Editing a nanobody against a DUF1653 protein

The target was a DUF1653 domain-containing protein from Clostridiaceae.

Target sequence: MRDLKYPAIYKHFKNNYYAVMGVSNIQEDKNILNDSEVLQAFHTELNSTIDIYKKENLYFHLENYSRELVLYKALYDDKGIYARPIEMFLSEVDRGKYPEVKQEYRFELLKY

Starting nanobody, numbered sequentially along the chain: EVQLVESGGGLVQAGGSLRLSCVASGITVEGSILAWYRQPPGNERDWVATILGKIILYADSVKGRFTVSRDNAKNTLYLQMNSLEPEDTATYYCWDYKSSIWGQGTLVTVSS

Folding the sequences together gives this model.
């Protein structure tokens, strides 16, 4: 599996750009997150908004769908923050569904 | 804590130029993914440009007219706006993708 880079800009295979802000790690003990700044993110697999807890430049979440969520935002609007399981963010384009797409990965790092 | 302070807005005639500044504290502009957005009166915020390192991306509506730059010694992000049109009238915000912090905005009014 590729390493995630952040902060970084990635290009989705549908030609939109996204800013990757970081990775949220699951936190099983809510009490450690007291006094955290709380952000809202849309969880792409749960189709619902979840809380992301920011403490000391680290991100945490409580929901138990995945251990690591990539936090990212579209460049083209300000509709909010997305949270996607890291293994899905780093996955390849489904060639059965998208045979015409030349991009290998669903999100590809925009390099200098 | 992250703070972003925009300045440089004002009234300008169509065809004119303005330079906006965004002074940052709590982050370093050199290593951050930063953006300019604008909010036209009565409308949603629109993306203008994003910078990360040497990568600069512009919305189609401003390409060739607007230029983003930074001064790392002053920890400041700039937006040089040339060939201004009435459609560029908006409150301009700078934004830090990682912290999700917005500045207070600076109003640009372009008269015909």
């Amino acid at each position: 599996m590729r390493d995630l880079k952040y902060p970084a800009i990635y290009k989705h295979f549908k030609n939109n750009y996204y800013a990757v802000m970081g990775v949220s790690n699951i936190q099983e003990d809510k009490n450690i997150l007291n006094d955290s700044e709380v952000l809202q993110a849309f969880h792409t697999e749960l189709n619902s908004t979840i809380d992301i807890y920011k403490k000391e430049n680290l991100y945490f979440h409580l929901e138990n769908y995945s251990r690591e969520l990539v936090l990212y935002k579209a460049l083209y609007d300000d509709k909010g923050i997305y949270a996607r399981p890291i293994e899905m963010f780093l996955s390849e384009v489904d060639r059965g569904k998208y045979p015409e797409v030349k991009q290998e990965y669903r999100f590809e790092l925009l390099k200098y | 804590e992250v703070q972003l302070v925009e300045s440089g807005g004002g009234l300008v005639q169509a065809g004119g130029s303005l330079r906006l500044s965004c002074v940052a504290s709590g982050i370093t502009v050199e290593g951050s993914i930063l953006a300019w957005y604008r909010q036209p009166p009565g409308n949603e915020r629109d993306w203008v440009a994003t910078i990360l390192g040497k990568i600069i991306l512009y919305a189609d509506s401003v390409k060739g007219r607007f230029t983003v730059s930074r001064d790392n010694a002053k920890n400041t992000l700039y937006l040089q706006m040339n060939s201004l049109e009435p459609e560029d009238t908006a409150t301009y915000y700078c934004w830090d993708y990682k912290s999700s912090i917005w500045g207070q905005g600076t109003l640009v009014t372009v008269s015909s």

All structures and binding effects were computed rather than measured.

Trial 1. With I33T and L57G, the binder was predicted to bind far worse than the starting design. I33 in CDR1 had rested against target P7 and A19, and L57 in CDR2 against target I9, Y17 and L110. The variant could not be placed reliably, but both edits removed nonpolar surface, a plausible cause.

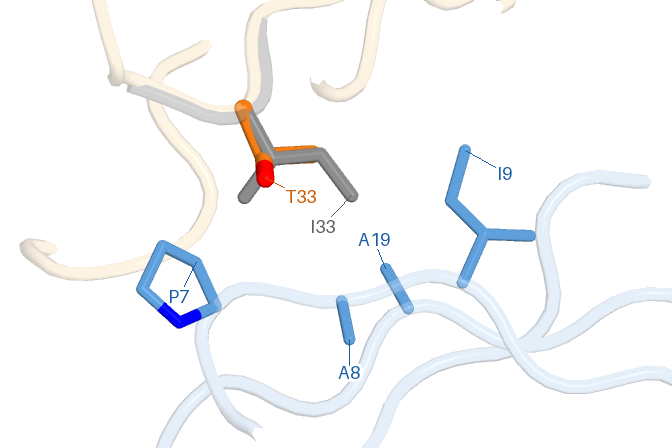
I33T near target P7, I9 and A19, with the old side chain gray, the new one orange and target residues blue. Only one of the repeated predictions is pictured each time, with dashes for its possible hydrogen bonds; the text follows the consensus of the predictions, so the two can differ.

Trial 2. T50D with I55T came out far behind in the prediction, leaving the binding position uncertain. In CDR2, T50 had touched target L75, while I55 had met target L110 and Y112. A carboxylate and a hydroxyl probably suited these largely hydrophobic neighbors poorly.

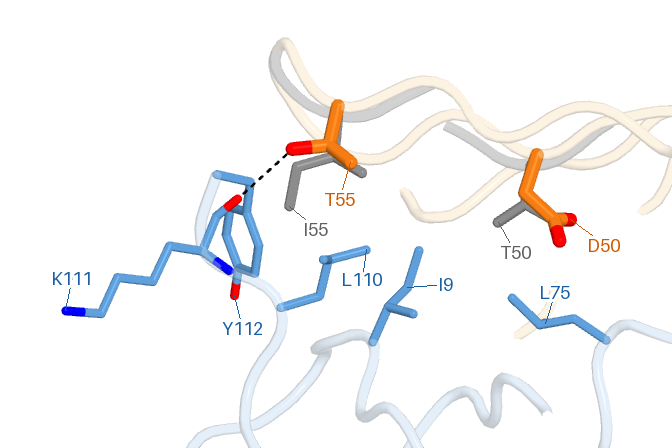
T50D and I55T with target L75, L110 and Y112.

Trial 3. Pairing I55T with S100G was computed to be highly unfavorable, and no dependable complex emerged. S100 in CDR3 had only grazed target M21 and I81. Threonine may have weakened the contact with target L110, or glycine may have loosened CDR3.

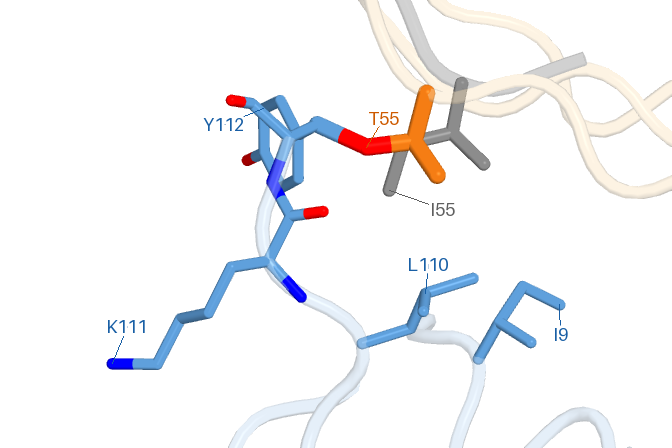
I55T beside target I9, L110 and Y112.

Trial 4. L57Y and S99T were predicted to destabilize the complex greatly. Binder S99 had merely brushed target K54, whereas L57 had sat among target I9, Y17 and L110. A rigid tyrosine ring may have been too large there, although the new contacts could not be established.

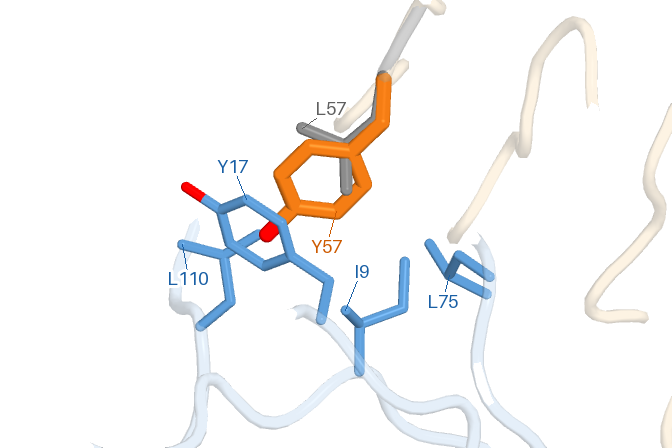
L57Y overlaid on the earlier complex near target I9, Y17 and L110.

Trial 5. The L57P and S100G variant was expected to be a much weaker binder and had no trustworthy placement. Proline restricts the backbone and lacks leucine's reach toward target I9, Y17 and L110, while glycine adds flexibility. Either could have contributed.

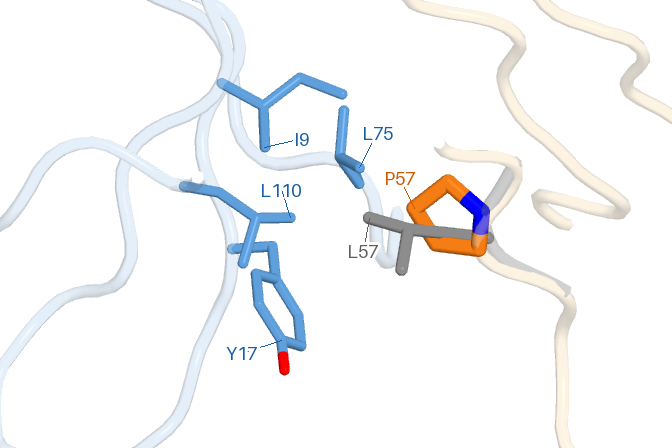
L57P overlaid on the earlier complex near target I9, Y17 and L110.

Trial 6. I55W plus W95Q came out far behind in the prediction, with no reliable geometry. Tryptophan may have crowded the space beside target L110 and Y112. Meanwhile, glutamine removed the CDR3 ring that had lain against target K73.

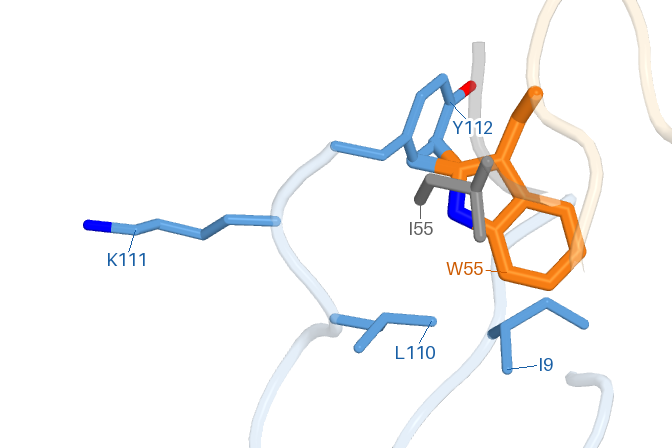
I55W with target L110, K111 and Y112.

Trial 7. With L57I and Y97N, the design was predicted to bind worse. I57 retained leucine's partners, target I9, Y17 and L110. In CDR3, Y97 had covered target A19, K73 and L75, but N97 reached only A19. This suggested a cost for losing the ring, although neither edit was tested alone.

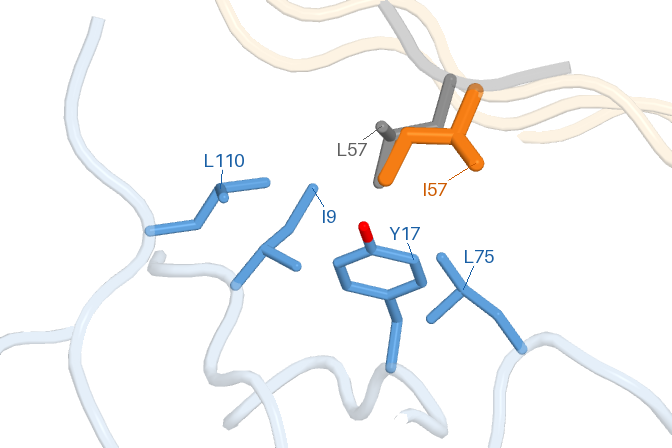
L57I among target I9, Y17 and L110.

Trial 8. L52F and I55V were computed to be strongly unfavorable, and the new interface remained unresolved. L52 in CDR2 had leaned on target A8 and I9, where phenylalanine may have fitted poorly. Valine, a carbon smaller than isoleucine, offered less surface to target L110 and Y112.

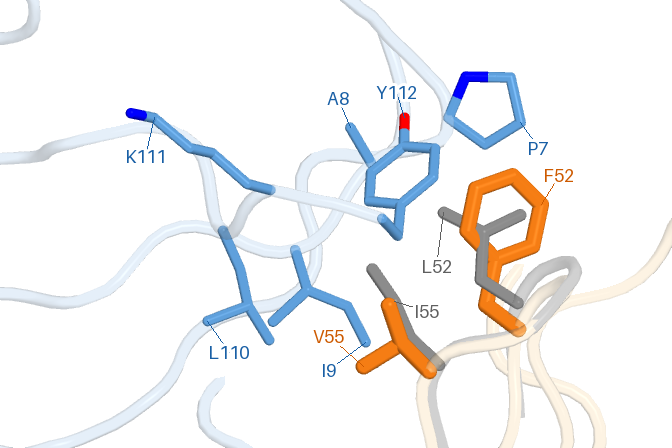
L52F and I55V near target A8, I9, L110 and Y112.

Trial 9. Combining L52G with Y97F was expected to give a far weaker binder. Glycine removed the side chain facing target A8 and I9, while phenylalanine removed only a hydroxyl from the ring near target A19, K73 and L75. The glycine was the more drastic change, but no credible arrangement showed its effect.

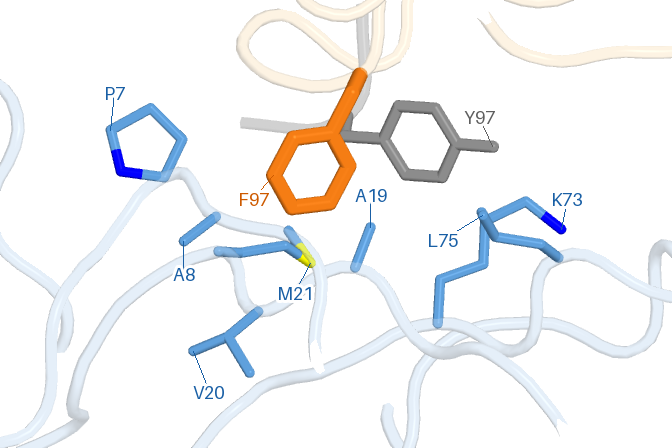
Y97F with target A19, M21, K73 and L75.

Trial 10. T50D and L52F were predicted to destabilize the complex severely, leaving its geometry in doubt. A charge beside target L75 could have been costly to bury, and a ring beside target A8 and I9 could have been hard to accommodate.

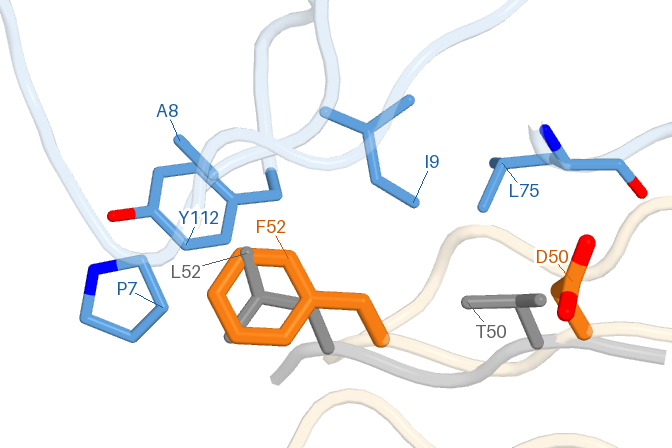
T50D and L52F beside target A8, I9 and L75.

Trial 11. I33A with S100E came out far behind in the prediction and could not be positioned with confidence. Alanine probably offered too little surface to target P7 and A19. The effect of glutamate, replacing a serine that had skimmed target M21 and I81, remained unclear.

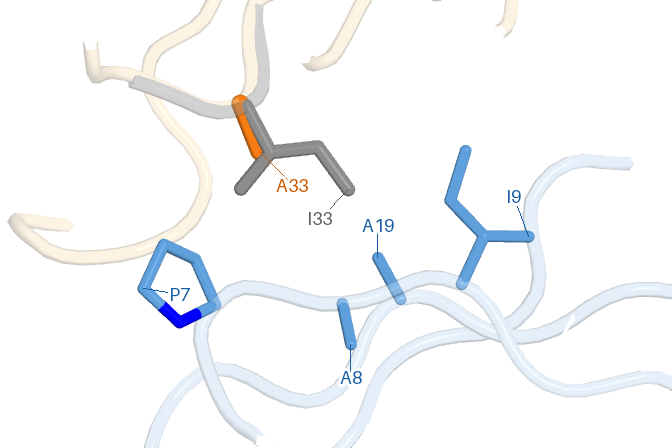
I33A overlaid on the earlier complex near target P7, I9 and A19.

Trial 12. The design carrying T50I and S99V was predicted to bind much worse, without a reliable interface. Isoleucine might have seemed a natural partner for target L75, and binder S99 had made only glancing contact with target K54. The old contacts did not explain this result.

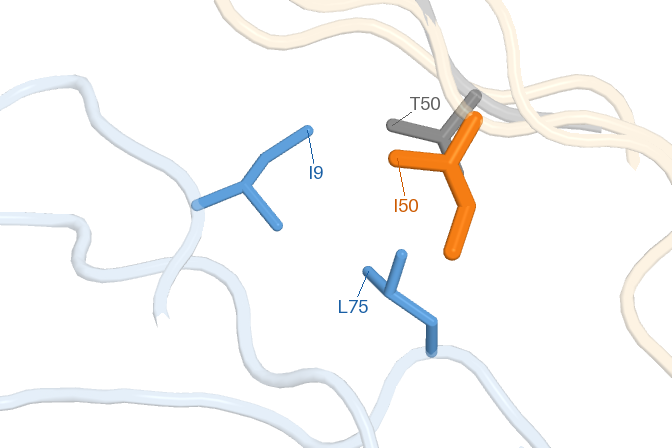
T50I overlaid on the earlier complex near target I9 and L75.

Trial 13. L52H with Y97F came out ahead in the prediction, and this variant replaced the starting design as the best design so far. H52 traded leucine's firm contact with target A8 and I9 for light touches on P7, A8, I9 and Y112. F97 kept target A19 and K73, left L75 and gained V20 and M21, while binder I33 lost target A19. Without its hydroxyl, the ring may have settled more readily on this nonpolar strand. Y97F had also appeared in trial 9, so the outcome evidently depended on the residue at position 52, and the gain belonged to the pair.

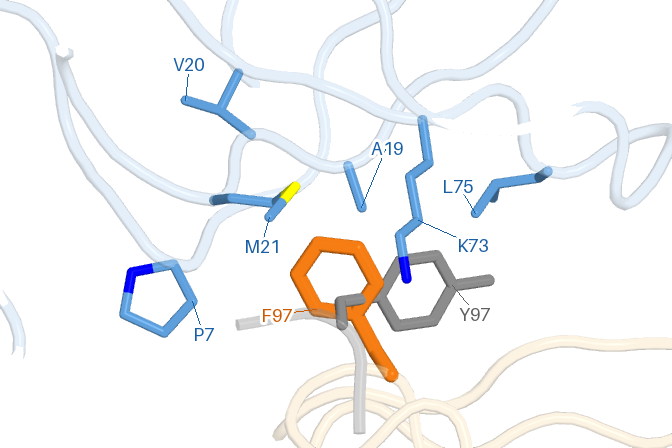
Y97F among target A19, V20, M21 and K73.

Trial 14. On this new background, H52S and L57R were computed to be very unfavorable, with no dependable placement. Arginine brought a charge to the position facing target I9, Y17 and L110, probably a poor match. Serine may also have been too short to keep histidine's light contacts.

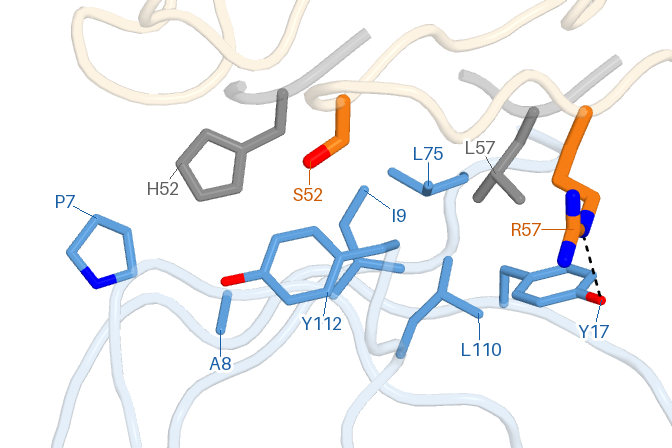
H52S and L57R with target I9, Y17, L110 and Y112.

Trial 15. K54S and I56T came out about level in the prediction and were not carried forward. Binder K54 had brushed target Y112, whereas S54 made no lasting contact. Neither isoleucine nor threonine at position 56 steadily engaged the target, which probably explained the tolerance.

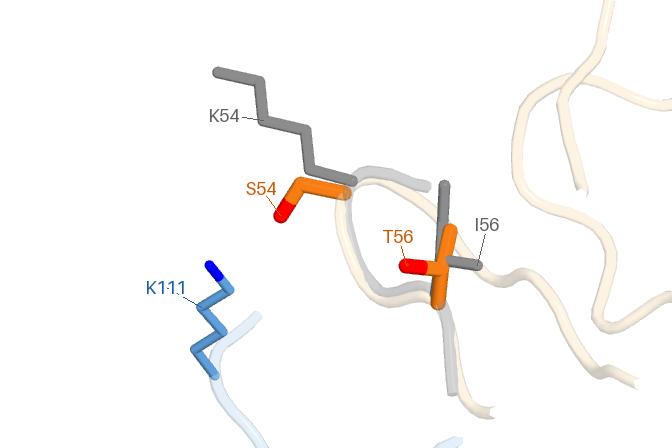
K54S and I56T near target K111.

Trial 16. I56T and S100D were predicted to stabilize the complex, and both joined L52H and Y97F in the best design so far. Position 56 still had no steady partner. Binder S100 had by now formed a hydrogen bond to target K73, and D100 replaced it with a salt bridge. Pairing opposite charges was the likeliest explanation, though a contribution from T56 could not be excluded.

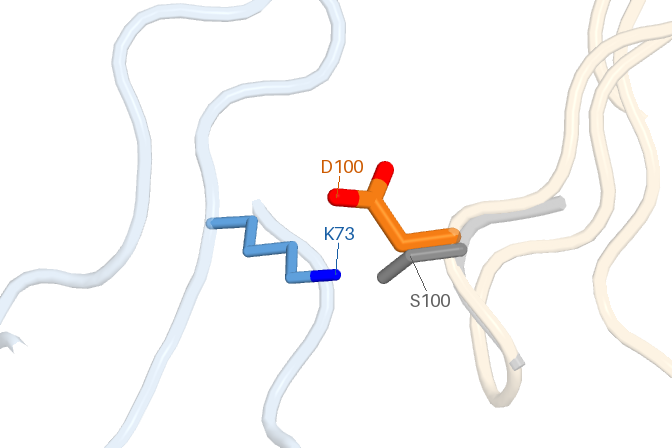
S100D beside target K73.

Trial 17. With I55G and D100R, the design was expected to be a far weaker binder than the best design so far. G55 lost target L110 and only grazed Y112, while R100 formed a salt bridge with target E37 in place of aspartate's bridge to K73. Elsewhere, binder W95 gained contact with target K73, but binder I33 and K54 lost target I9 and Y112, respectively. The new interactions apparently could not repay those lost.

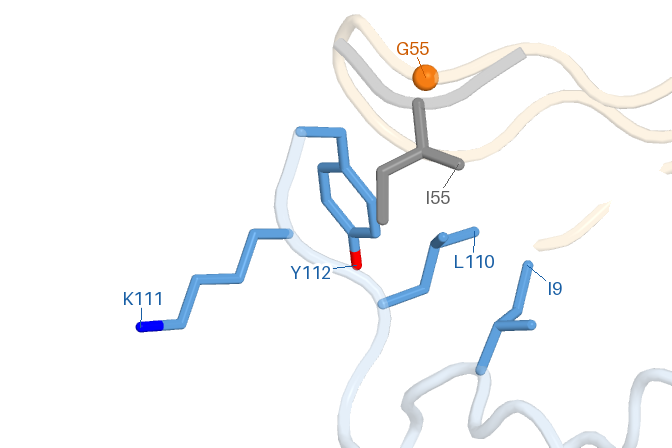
I55G with target I9, L110 and Y112.

Trial 18. I33K and L57T were predicted to destabilize the complex greatly, and no convincing arrangement was found. Binder I33 had been nestled against target P7, A8 and I9, whose side chains offered nothing to balance lysine's charge. Threonine probably covered target I9, Y17 and L110 less well than leucine.

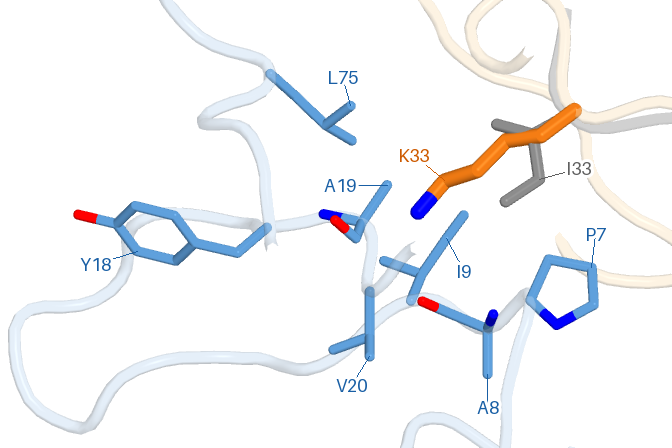
I33K overlaid on the earlier complex near target P7, A8 and I9.

Trial 19. T50D with F97M came out far behind in the prediction, its contacts undetermined. Aspartate again put a charge at the position facing target L75. Flexible methionine may also have been a poor substitute for the flat ring that had spanned target P7, A19, V20, M21 and K73.

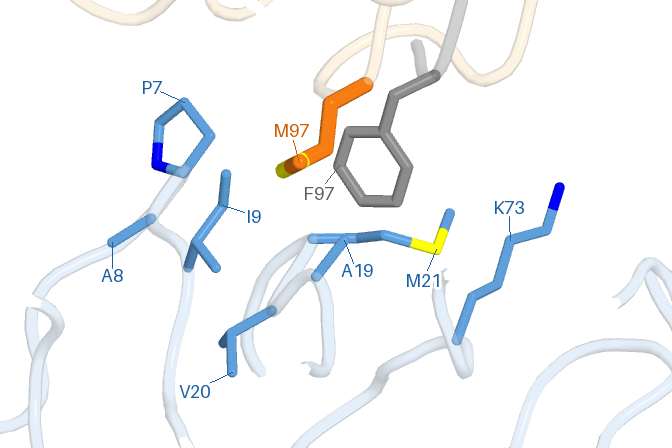
F97M among target P7, A19, V20, M21 and K73.

The best design overall came from trial 16 and carried L52H, I56T, Y97F and S100D. It was predicted to bind far better than the starting design, with moderate confidence in the modelled interface.

Final sequence: EVQLVESGGGLVQAGGSLRLSCVASGITVEGSILAWYRQPPGNERDWVATIHGKITLYADSVKGRFTVSRDNAKNTLYLQMNSLEPEDTATYYCWDFKSDIWGQGTLVTVSS

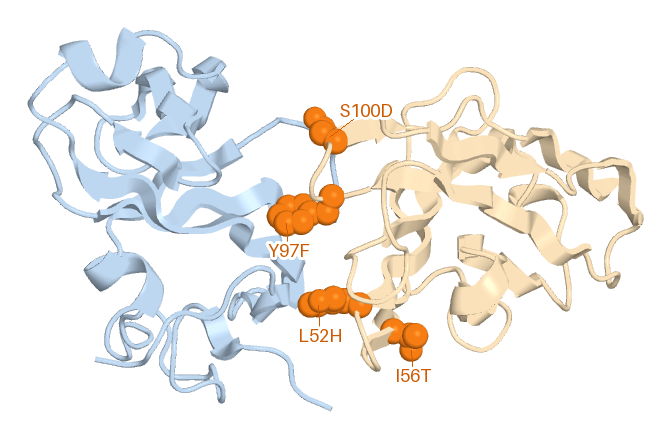
The final complex, with the target pale blue, the binder pale orange and the side chains changed from the start as orange spheres.

The predictions favored a closely fitted hydrophobic interface. Medium-sized aliphatic side chains served best at binder I33 against target P7, A8 and I9, at I55 against target L110 and Y112, and at L57 against target I9, Y17 and L110. Phenylalanine at binder position 97 covered the target strand from A19 to M21 and was favored together with histidine at 52. Aspartate at 100, introduced with threonine at 56, complemented target K73. Binder T50 and framework W47 lay against target L75, whose backbone formed a hydrogen bond with framework Y37.

The predictions argued against shrinking, enlarging or charging the aliphatic contacts, giving up the ring at 97, and placing aspartate or isoleucine at 50. Because all edits came in pairs, these preferences were inferred from recurring patterns rather than established for single residues.